Interviewer: What is the target?

Designer: A DUF2383 domain-containing protein from Dinghuibacter, possibly just one domain of it.

Interviewer: The target reads: MSSTANTQITAILESLIRTNDQRIRWYEKAITQLKPEDRDLVGVFESNLRRSQEHNEFLNEEIKDLDDESLVQQALREERPEGSPKFTGQNRHAVLMNCEVSETATQLAYQKALNNPQLPGYIKELLGEQREELEKMRRRIMALKTTAL

Our starting 72-residue minibinder reads: QSEIDALILFFGSDPSKEDYEYYISYFASLLESESSSDSDSDSDSDSEEVIKFAQEMLEILQDMLQELEAQQ

Predicted structure:
Amino acid sequence: MSSTANTQITAILESLIRTNDQRIRWYEKAITQLKPEDRDLVGVFESNLRRSQEHNEFLNEEIKDLDDESLVQQALREERPEGSPKFTGQNRHAVLMNCEVSETATQLAYQKALNNPQLPGYIKELLGEQREELEKMRRRIMALKTTAL
Amino acid sequence: QSEIDALILFFGSDPSKEDYEYYISYFASLLESESSSDSDSDSDSDSEEVIKFAQEMLEILQDMLQELEAQQ
């Protein structure tokens, strides 16, 4: 009878995994569209991408721990969306604006998850740490956009 | 299926002017609703963070719409 809370918590973590997967895909695409003169951004984008991969490793471990308690939860990962945007002709500023949208949407997703009052304290701490790391990365993207005149 | 998840997938399409206007309106309405109910809750740092990010998203979307119109 208590599996309803674990099911809700697992759904929240799975939603954040999907958000992070979309963030990873956007950085992969951003890297492929950078002009040679903008290659200074590659390291930043790769670092941001890897951080989401690491975040998802921790989220998946938490789902596995909840799965041990529930035994009924099987979440199929949805296939990644196939559509890919055409950034052909995109300059540095436009690429950074698109990344900023993704970063800000990721913050909204994390903050809405953190606002759930049923989160156990240890999950709230994990998500809070991930959100703070993401905020640092988002502010770096914003700073790069501001200096890209 | 929140509007936030839909926005993240927004990158995967060629957004039109109408798409930008839709999301601008969505976040403007969200901000108006959050501002109207802001005074009575005791732990409102959660609401403040959502308001902060929604404001910044609105600014980004408006900038992107201006860039789209300038490239005509």
């Amino acid at each position: 009878m208590s599996s309803t809370a674990n099911t809700q918590i697992t759904a929240i973590l799975e939603s954040l995994i999907r958000t992070n997967d979309q963030r990873i895909r956007w950085y992969e695409k951003a890297i492929t569209q950078l002009k040679p003169e903008d290659r200074d951004l590659v390291g930043v984008f790769e670092s941001n991408l890897r951080r989401s991969q690491e975040h998802n490793e921790f989220l998946n471990e938490e789902i596995k721990d909840l799965d041990d308690e529930s035994l009924v939860q099987q979440a199929l990962r949805e296939e990644r969306p196939e559509g890919s945007p055409k950034f052909t002709g995109q300059n540095r500023h436009a690429v950074l604006m698109n990344c900023e949208v993704s970063e800000t949407a990721t913050q909204l997703a994390y903050q809405k998850a953190l606002n759930n009052p049923q989160l156990p304290g240890y999950i709230k701490e994990l998500l809070g740490e991930q959100r703070e790391e993401l905020e640092k990365m988002r502010r770096r993207i914003m700073a790069l956009k501001t200096t890209a005149l | 299926q929140s509007e936030i998840d839909a926005l993240i997938l927004f990158f995967g399409s060629d957004p039109s002017k109408e798409d930008y206007e839709y999301y601008i309106s969505y976040f403007a309405s969200l901000l108006e609703s959050e501002s109207s109910s802001d005074s009575d809750s005791d732990s409102d740092s959660d609401s403040e963070e959502v308001i902060k990010f929604a404001q910044e998203m609105l600014e980004i979307l408006q900038d992107m719409l201006q860039e789209l119109e300038a490239q005509q």

Where is the site?

Designer: On a helical face including the target's W26, M97, V101 and L108, bordered by charged residues and a loop around K86. Every structure here, and every gain or loss, is a computational estimate rather than a measurement. Mutations are in the binder, and the partners they touch belong to the target. Each mutant is compared with the reference, the best design so far, and its mutations are dropped unless it takes that role.

Interviewer: What do L7W, S13T and E67W do?

Designer: Predicted affinity is far lower, and the model finds no reliable pose. Originally L7 in helix 1 grazes A105, loop residue S13 has no steady partner, and E67 in helix 3 rests on M97. Two bulky tryptophans may be hard to accommodate.

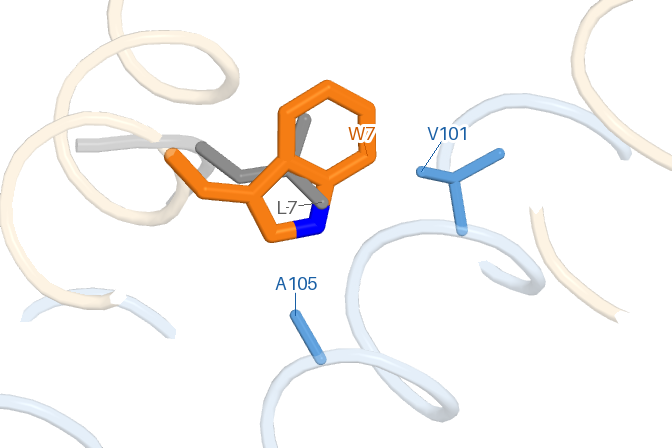
L7W near the target's V101 and A105, with the old side chain gray, the new orange and target residues blue. Here and below, any dashes link polar atoms that lie close in one sampled model; the text counts only contacts that most of the models share.

Interviewer: And D5T, M57K and D63S?

Designer: This mutant is much less likely to bind, by the model, and cannot be placed confidently. Both aspartates make only glancing contact, but M57 in helix 3 lies against V101, T104 and A105. Burying lysine's charge there is plausibly costly.

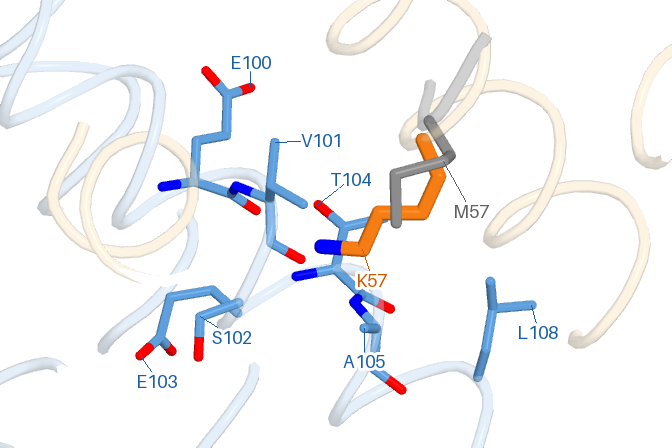
M57K overlaid on the reference pose, near the target's V101, T104 and A105.

Interviewer: What about F11L, E56R and M64L?

Designer: Far inferior by the score, with no dependable pose. The binder's F11 originally touches W26, N98 and V101, and M64 touches M97 and V101. Leucines may fill those spaces poorly, while arginine at 56 could turn a salt bridge with R138 into repulsion.

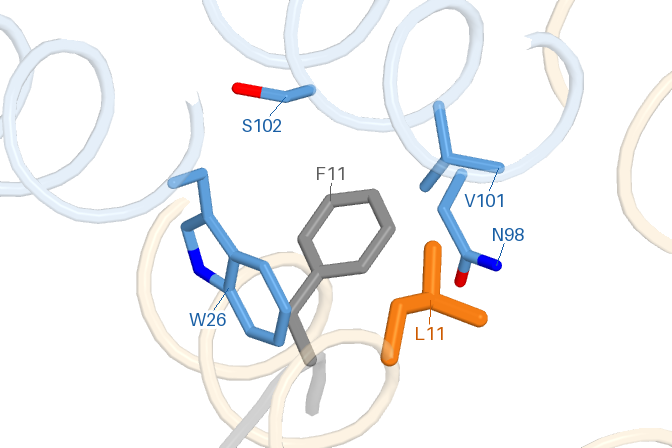
F11L overlaid on the reference pose, near the target's W26, N98 and V101.

Interviewer: How do F27W, M57L and I60K fare?

Designer: Predicted affinity falls steeply, leaving the placement uncertain. F27 in helix 2 had met L108, and I60 had met E100 and V101. Lysine might suit the glutamate but hardly the valine, and reshaping 27 and 57 could also disturb packing.

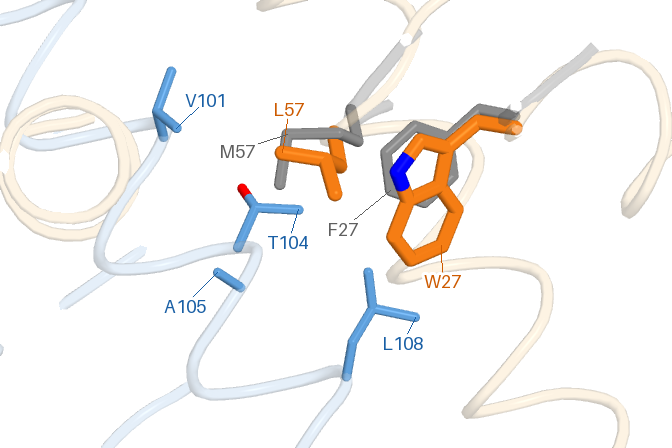
F27W and M57L overlaid on the reference pose, near the target's V101, T104 and L108.

Interviewer: What about I4V, I8F and L9E?

Designer: Predicted affinity is much higher, and this becomes the reference. All three lie in helix 1. V4 keeps L108 and adds A105 and A109, while F8 keeps T19, Q22 and A105 and adds W26 and S102. The ring probably fills that hollow better than isoleucine. E9 gives up leucine's contacts with Q22 and P81. Elsewhere, the binder's Q1 gains a hydrogen bond to T19, and E3 a salt bridge to K112. No single mutation can claim the credit.

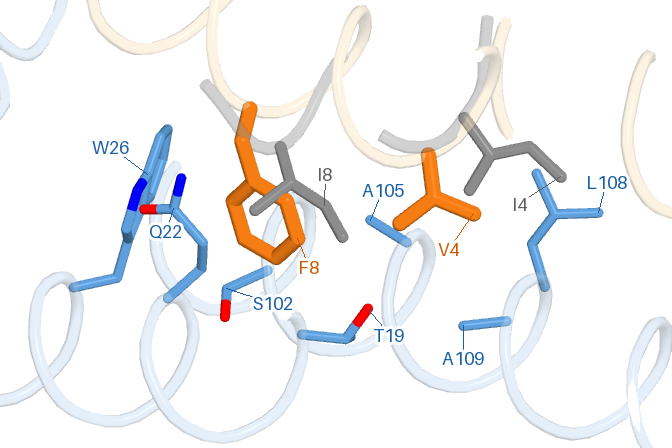
I8F and I4V with the target's Q22, W26, A105 and L108.

Interviewer: And D46S, E49D, F53Y and D63F, in helix 3?

Designer: By the score, greatly inferior. S46 gains a hydrogen bond to N115, D49 to Q111, and Y53 to Q107, R131 and E135. However, F63 trades a salt bridge with K145 for packing on H93 and M97, and the binder's D14 loses its backbone bond to K86. New hydrogen bonds may not repay the cost of shedding water.

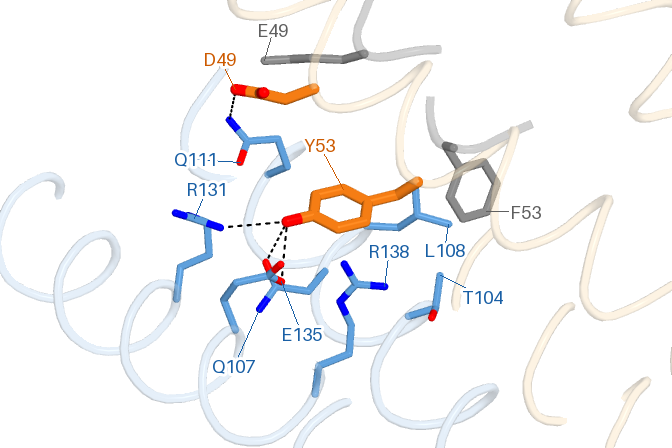
F53Y and E49D with the target's Q107, Q111, R131 and E135.

Interviewer: What follows from E3D, F11W, D46E and E67M?

Designer: A large drop in predicted affinity. W11 retains W26 and V101 and hydrogen-bonds to N98, and E46 settles against N115. But the shorter D3 loses the K112 salt bridge, M67 loses a hydrogen bond to N91, and D14 again releases K86. Those losses may outweigh the gains.

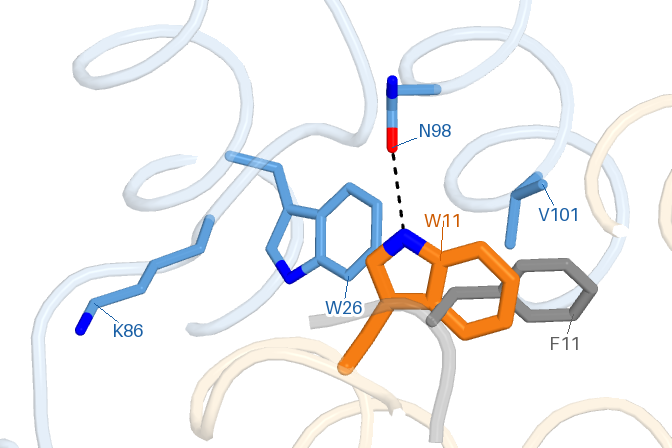
F11W with the target's W26, N98 and V101.

Interviewer: How about P15Q, M64I and L68T?

Designer: The model makes binding much less likely. Loop position 15 loses a faint touch on T88, which T68 still only grazes. I64 keeps T88 and M97 but misses N98, perhaps lacking methionine's reach. The backbone bond from the binder's G12 to K86 also goes.

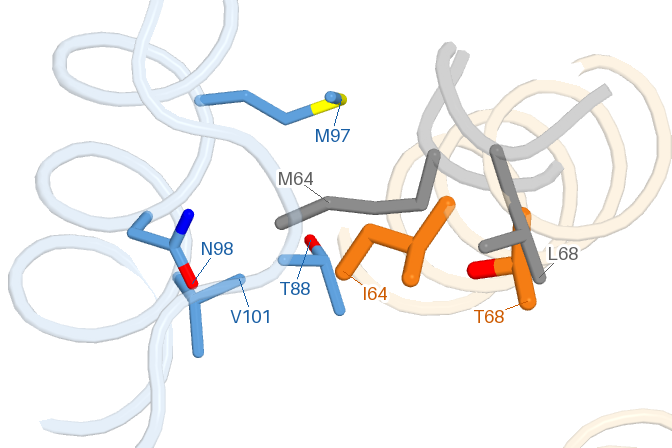
M64I and L68T with the target's T88, M97 and N98.

Interviewer: And Q1I, F8W and S13A?

Designer: Predicted affinity is far lower. Isoleucine's side chain cannot keep the hydrogen bond to T19, and W8 loses T19 and A105, suggesting that the larger ring sits differently. A13 no longer brushes K86, and both backbone bonds to that residue vanish.

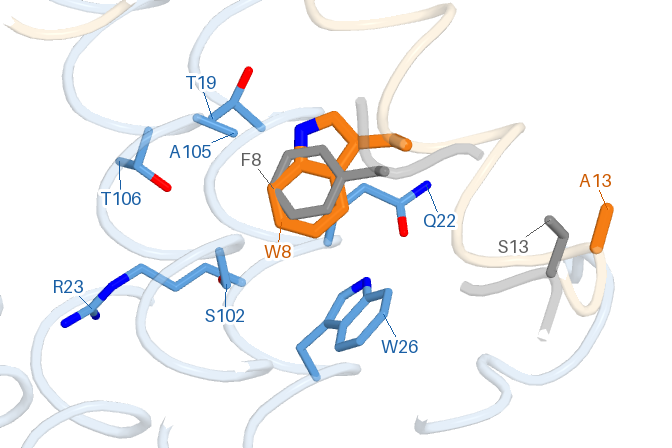
F8W and S13A, with the target's Q22, W26 and S102.

Interviewer: What do F8S, G12N, P15H and I60Y give?

Designer: A mutant far inferior by the score, lacking any convincing pose. Serine presumably leaves the hollow beside W26 unfilled, and a side chain at 12 may crowd glycine's close approach to K86.

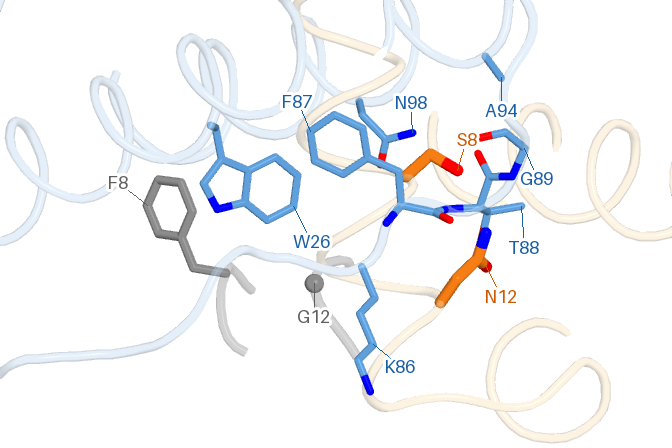
F8S and G12N overlaid on the reference pose, near the target's W26 and K86.

Interviewer: And E49Q, E56L and L68V?

Designer: Binding is much less likely, by the model, with no trustworthy placement. E49 had leaned on Q111, and L68 had just reached T88. Leucine at 56 cannot form the R138 salt bridge, making it a suspect, though an unisolated one.

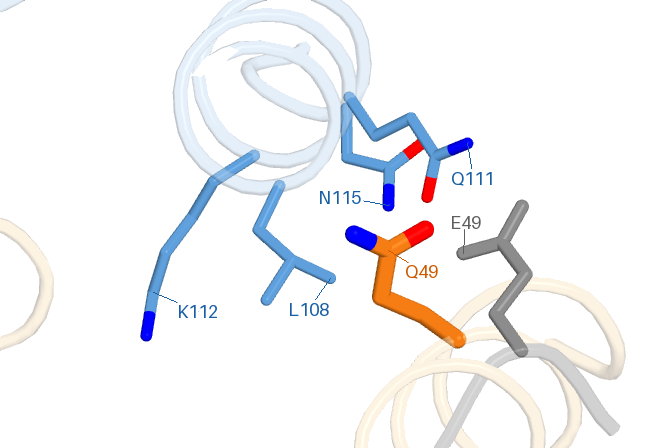
E49Q with the target's L108, Q111 and K112.

Interviewer: What about L7P, F11Q, P15F and E49Q?

Designer: Predicted affinity drops sharply, and the binder docks differently. Q11 abandons W26 and V101, Q49 leaves Q111, and F15 lands on T104, L108 and R138. Proline may distort helix 1 just as that helix loses an aromatic contact.

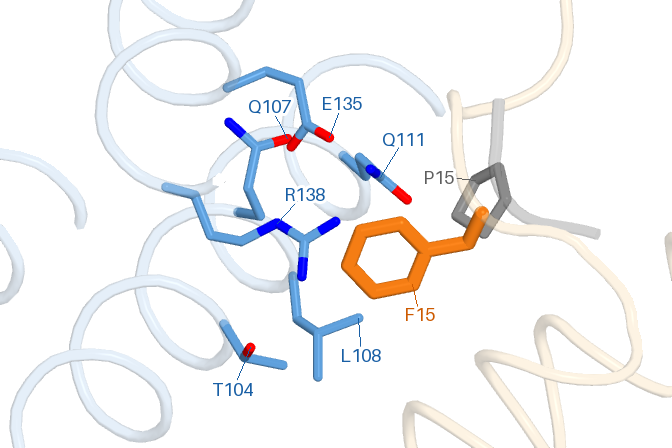
P15F, with the old binder overlaid on the new pose, near the target's T104, L108 and R138.

Interviewer: How do F53W, I60M and D63N compare?

Designer: They are far inferior by the score, and the pose is unresolved. Tryptophan may be too large for F53's place against T104 and L108. Methionine reshapes the contact with V101, and asparagine removes the charge paired with K145.

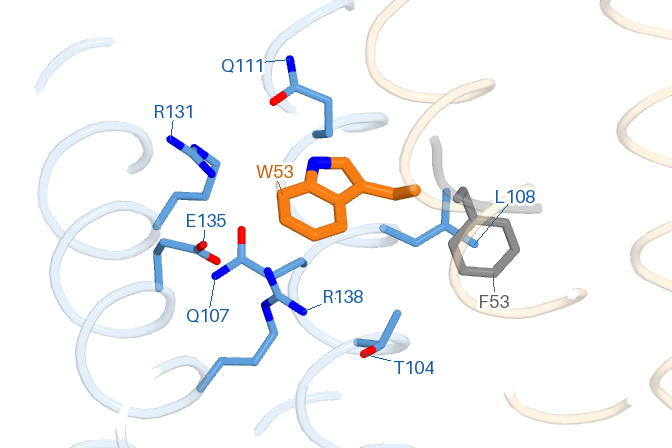
F53W with the target's T104, Q107 and L108.

Interviewer: And E49Y, I60K, M64K and Q71T?

Designer: Much lower predicted affinity, without a credible pose. Q71 had only skimmed G89 and Q90, but I60 and M64 had covered V101 and M97. Two lysines probably suit that greasy stretch badly.

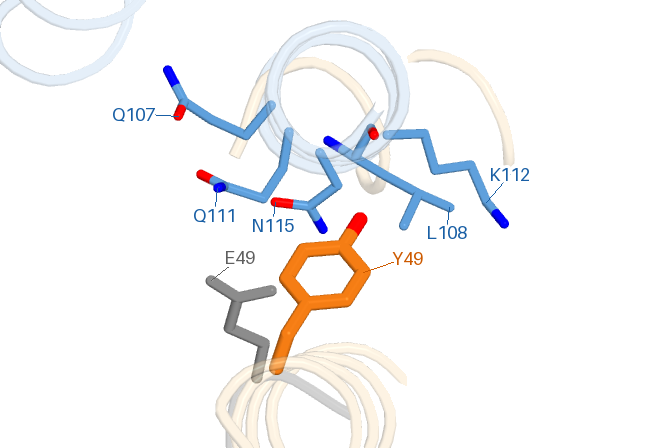
E49Y overlaid on the reference pose, near the target's Q111 and K112.

Interviewer: What happens with E3D, S13D, D63E and M64L?

Designer: This one is far less likely to bind, by the model. D3 keeps the K112 salt bridge this time, but E63 loses K145, and L64 retains only M97. D13 drifts from K86, and G12's backbone bond breaks. Chemically similar residues seem to differ in fit.

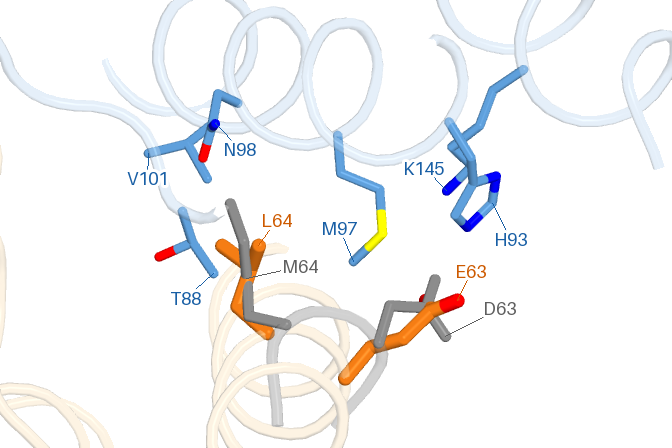
M64L and D63E with the target's T88, M97, N98 and K145.

Interviewer: And Q1E, E3Y, F8Y and F53Y?

Designer: The score rates it greatly inferior. E1 loses S15 and T19, and Y3 swaps the K112 salt bridge for packing on L108. Y8 leaves T19, S102 and A105 and hydrogen-bonds to the backbone of G83 and S84, so its hydroxyl may pull the ring out of place. Y53 regains its polar partners, but both K86 backbone bonds disappear.

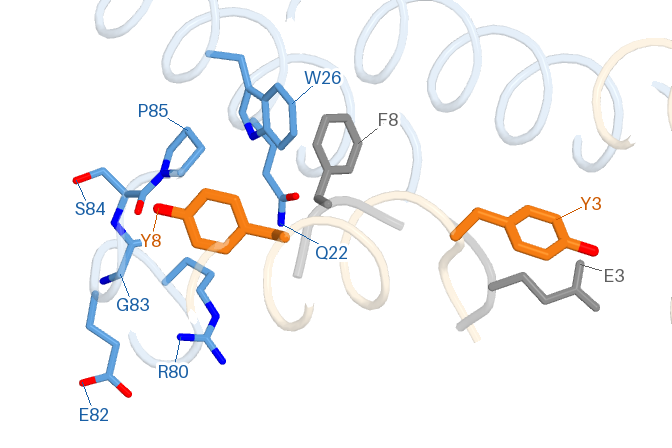
F8Y and E3Y, with the target's W26, G83 and S84.

Interviewer: What about L7M, F53Y and M64I?

Designer: Predicted affinity is lower. M7 only grazes V101, and I64 loses T88 and N98. The binder's E3–K112 and G12–K86 links to the target also break. Y53 again bonds to Q107, R131 and E135, yet no mutant carrying it beats the reference.

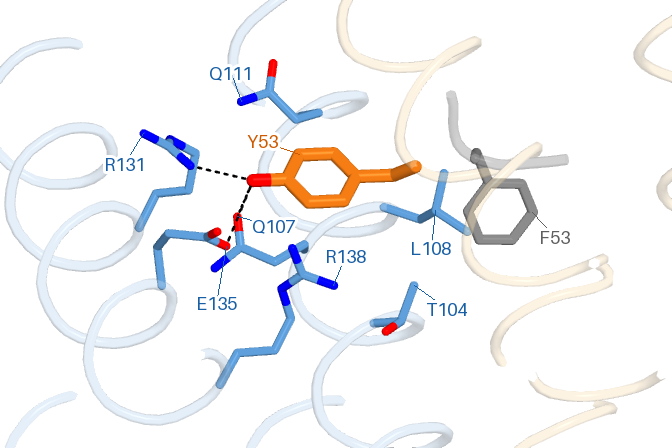
F53Y with the target's Q107, R131 and E135.

Interviewer: And G12F, E49R, I60Q and M64E?

Designer: By the model, binding is much less likely, and no pose is convincing. Phenylalanine may obstruct the approach to K86, while polar residues at 60 and 64 probably cover V101 and M97 poorly.

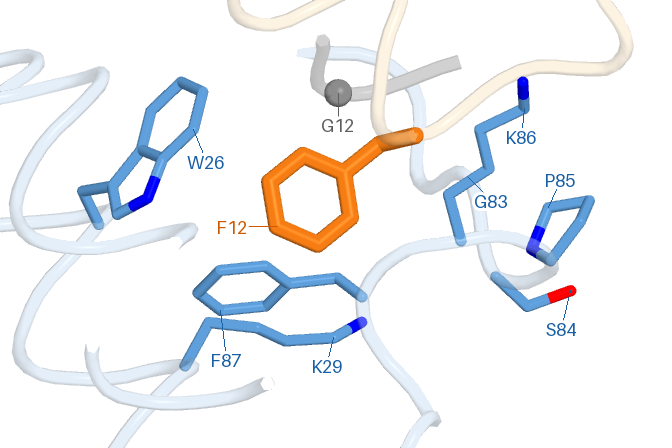
G12F with the target's W26, P85 and K86.

Interviewer: How do L7M, A54L, I60L and E67I fare?

Designer: Predicted affinity is higher, making this the reference. M7 now rests on A105 and L108, which leucine only brushed, and L54 reaches L108, which alanine did not. L60 keeps E100 and V101 but loses T104. I67 gives up N91 and A94, keeps M97 and adds T88. Broader hydrophobic coverage may explain the gain, although L7M also appears in an inferior mutant, so context seems to matter.

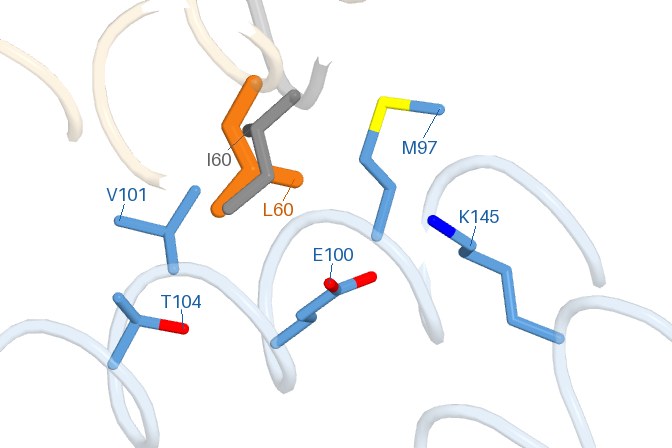
I60L with the target's E100, V101 and T104.

Interviewer: Which design is best overall?

Designer: That one, far superior to the start by the score and with a confidently predicted interface. It carries I4V, L7M, I8F, L9E, A54L, I60L and E67I: QSEVDAMFEFFGSDPSKEDYEYYISYFASLLESESSSDSDSDSDSDSEEVIKFLQEMLELLQDMLQILEAQQ

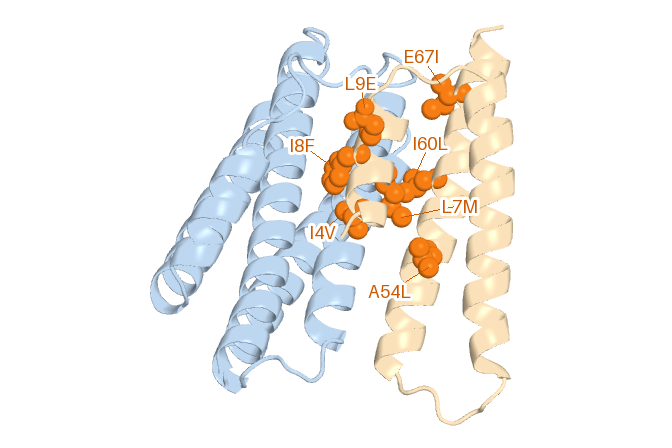
The final complex, target pale blue and binder pale orange, with changed side chains as orange spheres.

Interviewer: So what does this target want?

Designer: The predictions favor a well-fitted hydrophobic face. That means binder F8 beside the target's W26, with V4, M7, F53 and L54 around L108. F11 and L60 cover V101, M57 meets T104 and A105, and M64 and I67 span T88 and M97. At the edges, they favor acidic residues at 3 and 56, facing K112 and R138, and backbone bonds from G12 and D14 to K86.

They disfavor charges at 57, 60 and 64, tyrosine or tryptophan at 8 and 53, side chains at 12, and proline within helix 1. Since the mutations always come in groups, these preferences remain inferences.